# Editing a nanobody against 5-hydroxyisourate hydrolase

The target is a bacterial 5-hydroxyisourate hydrolase: MGKLTTHVLDTANGKPGTNIIISLYQRTDSGSTLIKSTTTNHDGRTDEPLLEGQSLTAGKYELVFETAQYFRAIGVEVDEIPFLDDVVIRFGLNNTEQHYHVPLLVSPYSFSTYRGS

The starting binder is a 125-residue nanobody: QVQLVETGGGLVQPGGSLRLSCTASGFTDRDSWDNWVRQAPGKGLEWLSGIVTGVGATYYADSVKGRFTISRDNAKNTLYLQMNSLQPDDTAVYFCAKEYLEAEPGDDPDDLYIWGQGTQVTVSS

A model of the two together, with the target as the first chain:
Amino acid sequence: MGKLTTHVLDTANGKPGTNIIISLYQRTDSGSTLIKSTTTNHDGRTDEPLLEGQSLTAGKYELVFETAQYFRAIGVEVDEIPFLDDVVIRFGLNNTEQHYHVPLLVSPYSFSTYRGS
Amino acid sequence: QVQLVETGGGLVQPGGSLRLSCTASGFTDRDSWDNWVRQAPGKGLEWLSGIVTGVGATYYADSVKGRFTISRDNAKNTLYLQMNSLQPDDTAVYFCAKEYLEAEPGDDPDDLYIWGQGTQVTVSS
């Protein structure tokens, strides 16, 4: 069964990235179309997969993580104009029967992602 | 299921070094966020360092950057913390903790987070 999932780790403080707003868009020739918006739970995960079953279609996608808002909310000192604001990951899905896990490892000054297993 | 056992704690003089080990009992090939956390007497938990087992990326709290080094031997399923230039303020119980990066079907949510029982490190002359 194909799924798209994510997980946010706060690598500055060593804890899950909790209550982070995530927006998933499908990219098209005319721009990006919002598919869903959700928040991370106390584990830094989403309660439901971002896409699964029939909604998992091949195409180009974009995830937007509102990370600067998160760091401010937990009391991390960030500049008035934060170095990292929202973090945007653009990626492609091809095989609709595969599980795609796209984690975000984030601090106020760096981030990483990779396709998890 | 999986259990974590810390070893390598002990008494050390200021300026000294220790290497902590954390061995996972039970097999797993799941990617995880492996961490070292400490609790000084009368204080709360302080996160020190973490490593993502799949990609090997390492992260450190500012308080230990340059002095502590996290590493992992995947063949031995063992997490390490090399602690150099130890000072009395480093006295604490040191725990390792593991969080699986992705929940699998059928997982009990409580089984996604695993903590060891801790090992005492005392820095005193």

Residues are numbered sequentially along each chain, not by an antibody scheme. All structures and outcomes here come from computation, not measurement.

The site spans several strands and loops of the target, with hydrophobic L9, L105 and Y114 alongside polar H7, D43, R45, H99 and H101. The binder meets the first group mainly through CDR1 and CDR2, and the second through CDR3. Its framework residue W47 rests on target N13 and G14.

## Round 1: A103P

Binder A103, in CDR3, only grazes target R45. With proline there, predicted affinity is about the same, and the starting design stays. Proline settles against R45, but binder L101 loses contact with target L9, so the changes may cancel.

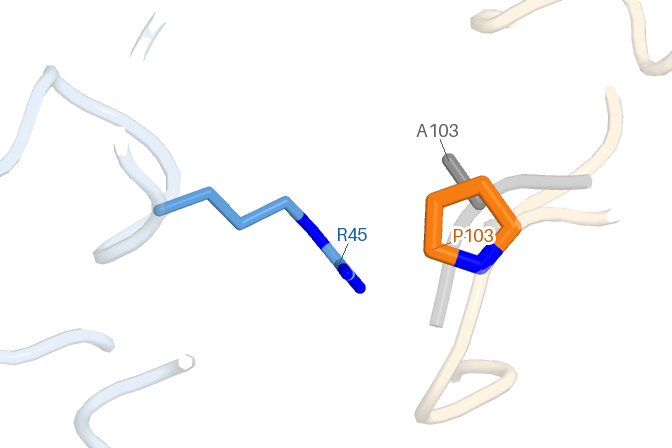
A103P beside target R45, with the old side chain in gray, the new one in orange and the target in blue. Here and below, any dashes link polar atoms that lie close in one sampled model; the text goes by what most predictions agree on, which may be fewer bonds.

## Round 2: L101Q and E102N

Binder L101 touches target L9, and its backbone hydrogen-bonds to H7 and R45. Binder E102 hydrogen-bonds to target H99 and leans on H101. The double edit scores below the start, and its pose is uncertain. Losing a hydrophobic side chain, a negative charge or both could be responsible.

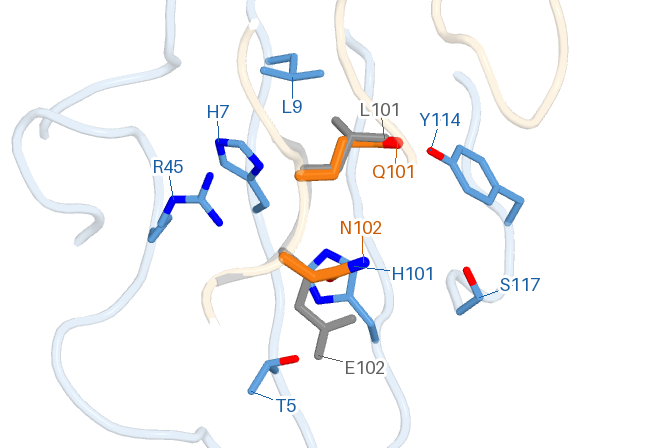
L101Q and E102N overlaid on the earlier pose, near target H7, L9, R45 and H101.

## Round 3: E102P

Proline replaces the binder glutamate that meets target H99 and H101. The modelled interaction gets weaker, with no dependable pose. Proline removes the acid and constrains the backbone, either of which could hurt.

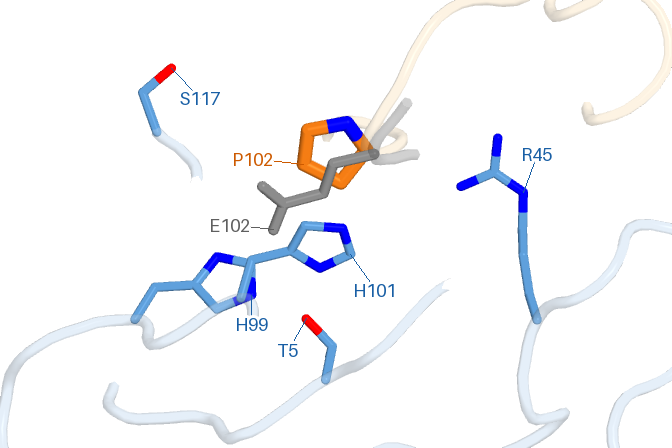
E102P overlaid on the earlier pose, near target H99 and H101.

## Round 4: V55W

Binder V55, in CDR2, lies against target Y114. Tryptophan leaves computed binding essentially level and is not kept. It touches both Y114 and target S112, suggesting room for bulk but little reward.

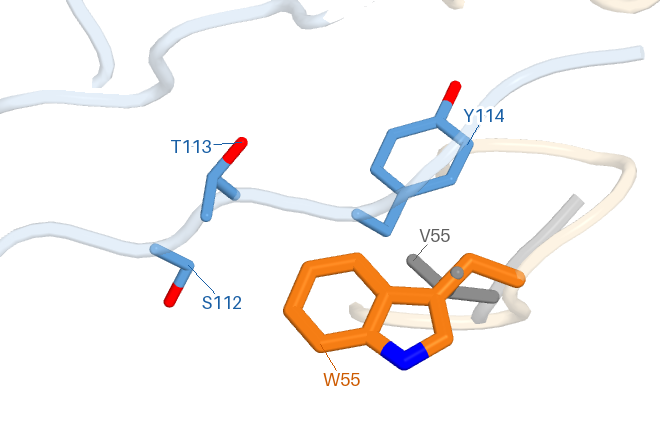
V55W with target S112, T113 and Y114.

## Round 5: E102H

Binder E102, the partner of target H99 and H101, becomes histidine. This comes out behind in the prediction and cannot be placed reliably. Histidine can hydrogen-bond, so the missing negative charge or the ring's shape may be the problem.

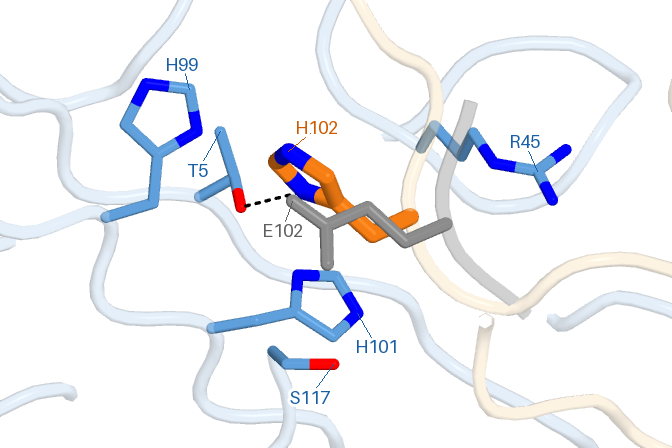
E102H near target T5, R45, H99 and H101.

## Round 6: D108E

Binder D108, in CDR3, has no consistent contact with the target. With the longer glutamate, predicted affinity is higher, making this the best design so far. E108 makes no consistent contact either, so the contacts do not explain the gain.

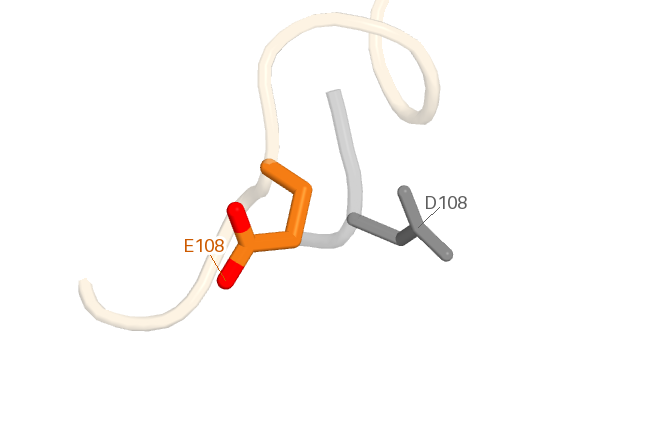
D108E, with no target residue close enough to draw.

## Round 7: V52I and L101Y

Binder V52 sits against target L105 and Y114. Binder L101 touches target L9, and its backbone now bonds to H7, R45 and H101. Together the edits score far below the best design so far, leaving no trustworthy pose. Tyrosine may crowd those backbone bonds, though its effect cannot be separated from the isoleucine's.

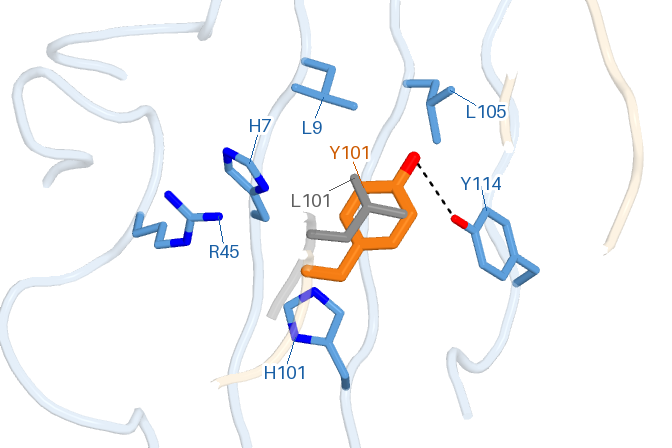
L101Y among target H7, L9, R45 and H101.

## Round 8: W33F

Binder W33, in CDR1, rests on target L9. With phenylalanine, computed binding goes down sharply, and the pose is unresolved. Aromatic character alone seems insufficient; tryptophan's larger ring may be needed to cover L9 or support the binder's loops.

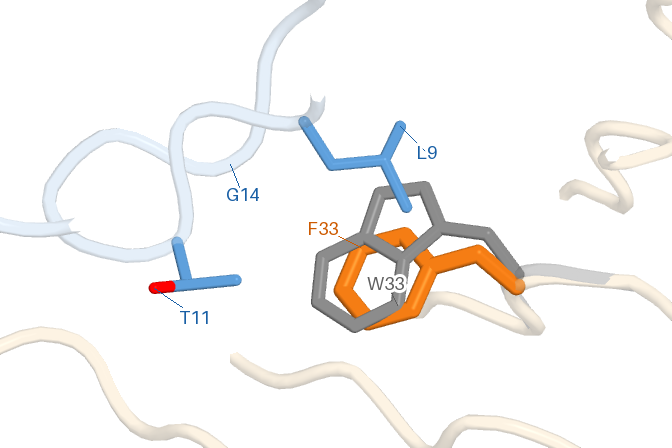
W33F overlaid on the earlier pose, near target L9, T11 and G14.

## Round 9: E102D

In the best design so far, binder E102 lies against target H101. The shorter aspartate comes out ahead in the prediction and is carried forward with D108E.

D102 only brushes H101. Binder D31 gains a hydrogen bond and packing with target Y114, and binder Y59 gains contact with target L105, while binder L101 loses its backbone bonds to target H7 and R45. A shorter acid may let the interface resettle while retaining the charge.

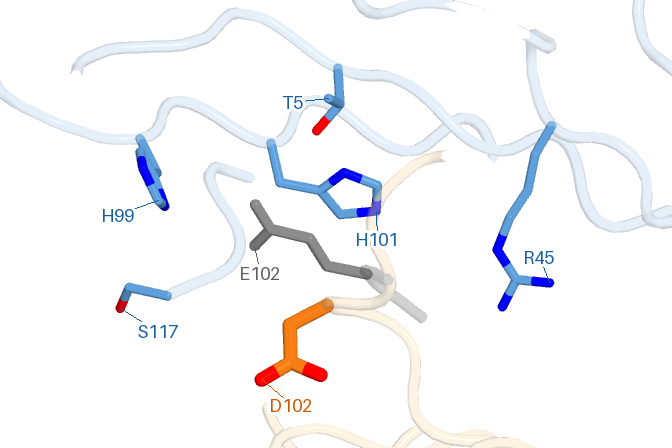
E102D near target T5, R45, H99 and H101.

## Round 10: Y59L

Binder Y59, in CDR2, lies across target T11 and L105. Leucine makes the modelled interaction much weaker, and no clear pose emerges. It is hydrophobic too, so tyrosine's reach, flat ring or hydroxyl probably matters.

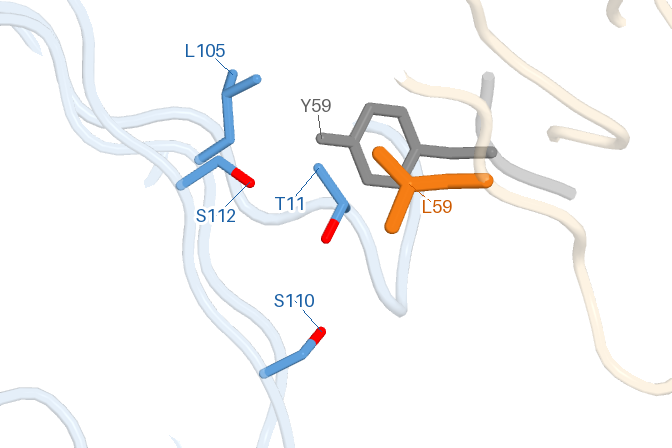
Y59L near target T11, L105, S110 and S112.

## Round 11: L101N

Binder L101 touches target L9 and makes a backbone bond to target H101. Predicted affinity is far lower with asparagine, and the placement is uncertain. Although similar in size, a polar amide is probably a poor partner for L9.

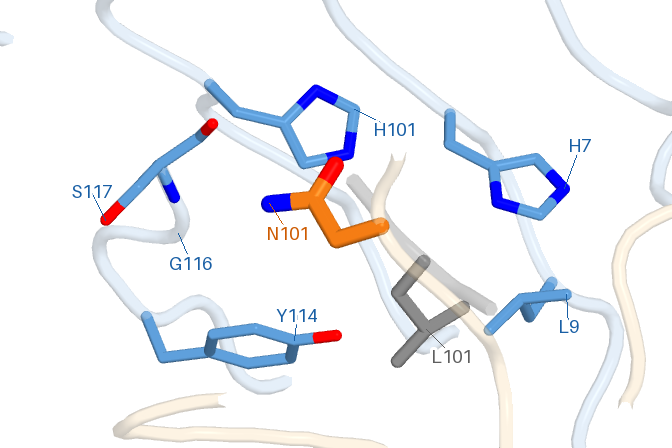
L101N near target H7, L9, H101 and Y114.

## Round 12: P105R

Binder P105, in CDR3, nestles against target D47, E48 and P49. Arginine scores far below the best design so far. Despite those acids, it finds no lasting contact, and binder D31 loses its hydrogen bond to target Y114. Proline's fit and stiffness may matter more than an opposite charge.

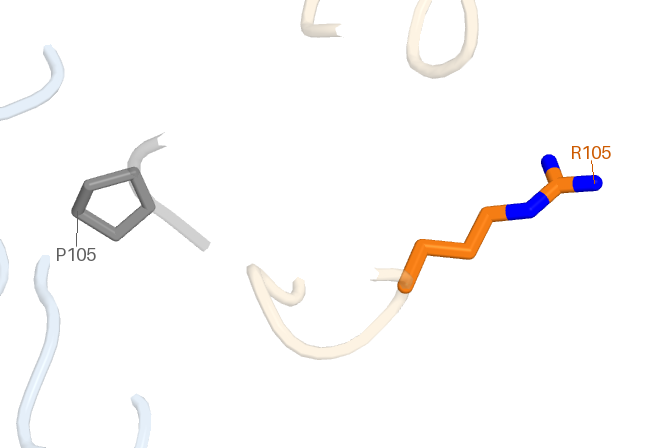
P105R with the old binder overlaid on the new pose and no target residue close enough to draw.

## Round 13: Y59L and L112E

Binder Y59 contacts target T11 and L105, while binder L112 skims target R45. Computed binding falls steeply for the pair, without a reliable pose. Y59L alone already caused a large drop, so this says little about L112E.

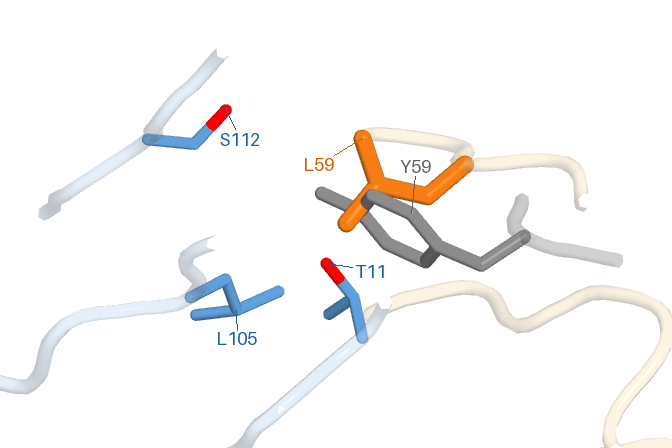
Y59L beside target T11, L105 and S112.

## Round 14: Y59K and E99T

Binder Y59 covers target T11 and L105, and binder E99 forms a hydrogen bond with target H7 and a salt bridge with R45. The variant comes out far behind in the prediction, with its pose in doubt. Losing the ring and losing the acid are both plausible causes.

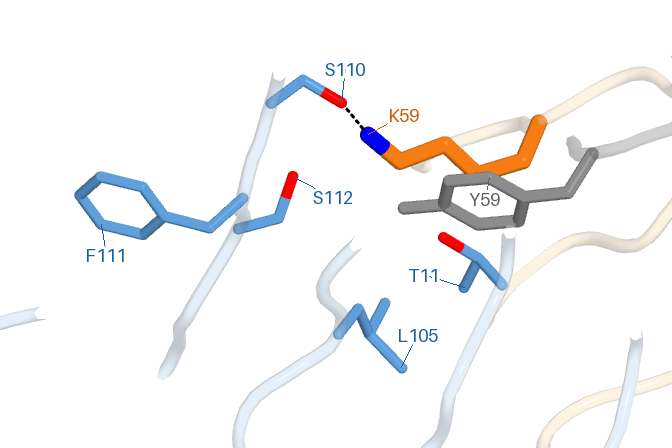
Y59K near target T11, L105, F111 and S112.

## Round 15: V52I and L112Y

Binder V52 touches target L105 and Y114, and binder L112 just reaches target R45. With both enlarged, predicted affinity is lower. I52 keeps the same partners, and Y112 hydrogen-bonds to target D43 and presses on R45. However, binder D31 loses its hold on target Y114, which may outweigh the additions. Neither edit can be singled out.

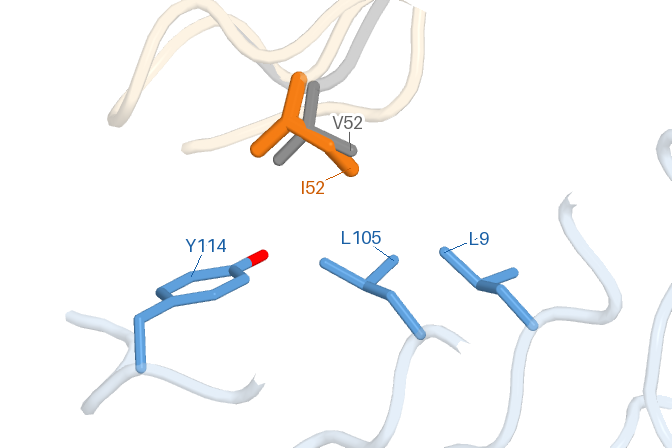
V52I with target L9, L105 and Y114.

## Round 16: L101M and A103P

Binder L101 contacts target L9 and, through its backbone, H101. Binder A103 now rests on target R45. The modelled interaction gets much stronger, and both edits join the best design so far.

Binder M101 reaches target P103 as well as L9, and its backbone bonds to target H7, R45 and H101. The new proline stays against R45. Binder D102 gains hydrogen bonds to target T5, H99 and H101, while binder E104 loses one to H99.

Flexible methionine may fit better while proline steadies the loop. A103P alone was neutral in round 1, but that was a different background, so the credit belongs to the pair.

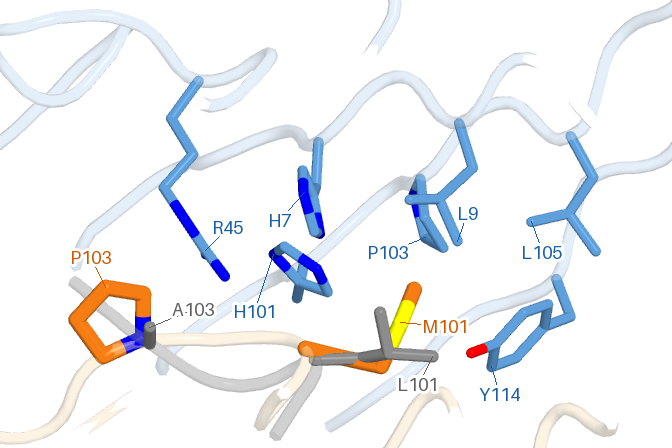
L101M and A103P among target H7, L9, R45, H101 and P103.

## Round 17: W33D

Aspartate replaces binder W33, the ring against target L9. Computed binding goes far down, and no pose is convincing. As with phenylalanine, losing the broad ring is a likely cause, perhaps compounded by a charge beside leucine.

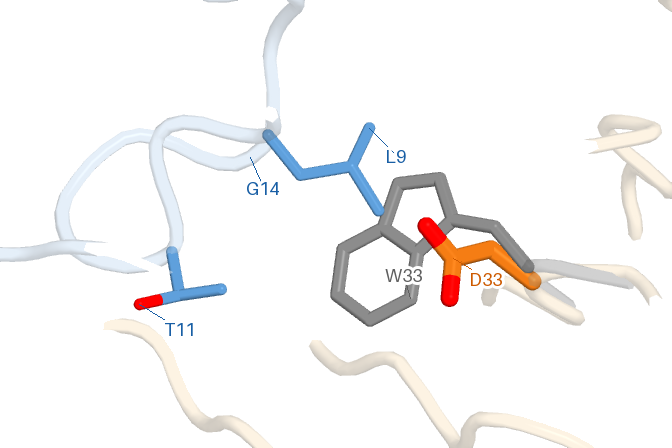
W33D overlaid on the earlier pose, near target L9, T11 and G14.

## Round 18: D31W and M101D

Binder D31 touches and hydrogen-bonds to target Y114. Binder M101 meets target L9 and P103, with backbone bonds to H7, R45 and H101. The pair scores far below the best design so far and has no reliable placement. An acid probably suits methionine's hydrophobic partners poorly, but the bulky tryptophan could also contribute.

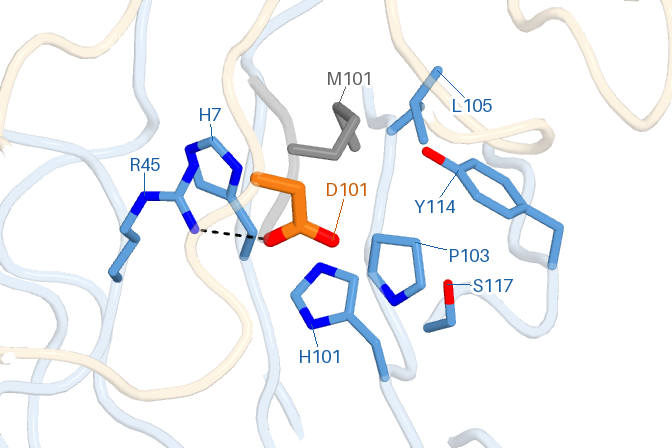
M101D near target H7, R45, H101 and P103.

## What this target wants from a binder

The best design overall comes from round 16. It carries L101M, E102D, A103P and D108E, and its predicted affinity is far higher than the start's, with a confidently modelled interface.

Its sequence is: QVQLVETGGGLVQPGGSLRLSCTASGFTDRDSWDNWVRQAPGKGLEWLSGIVTGVGATYYADSVKGRFTISRDNAKNTLYLQMNSLQPDDTAVYFCAKEYMDPEPGDEPDDLYIWGQGTQVTVSS

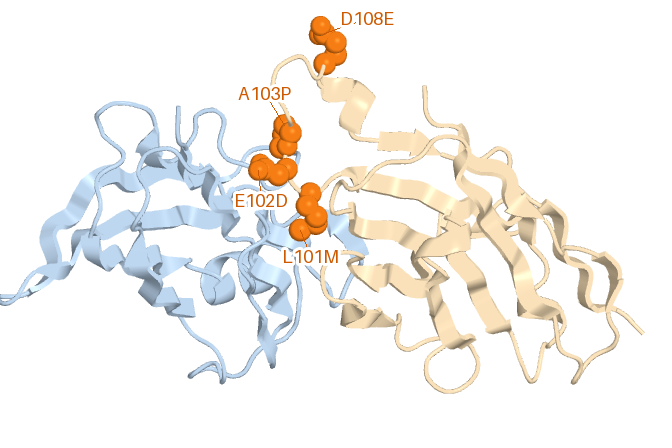
The final complex, with the target in pale blue, the binder in pale orange and the side chains that differ from the start as orange spheres.

The predictions favor a CDR3 that combines acids with a flexible hydrophobic side chain. Binder E99 pairs with target H7 and R45, and aspartate does best of those tried at binder 102, facing target T5, H99 and H101. Methionine at binder 101, together with proline at 103, covers target L9 and P103 while leaving the backbone able to hydrogen-bond. Glutamate at binder 108 is favored for reasons the contacts do not reveal.

Around that loop, the predictions favor large aromatics: binder W33 on target L9, and binder Y59 on target T11 and L105. Binder D31, V52 and V55 gather around target Y114, while binder W47, Y100 and Y113 supply contacts that no edit tested.

The predictions argue against shrinking binder W33 or Y59, removing the acid at 102, or swapping binder P105 for arginine. Polar side chains at binder 101 also fare poorly, though only asparagine was tested alone. Extra contacts from bulkier residues do not guarantee higher predicted affinity.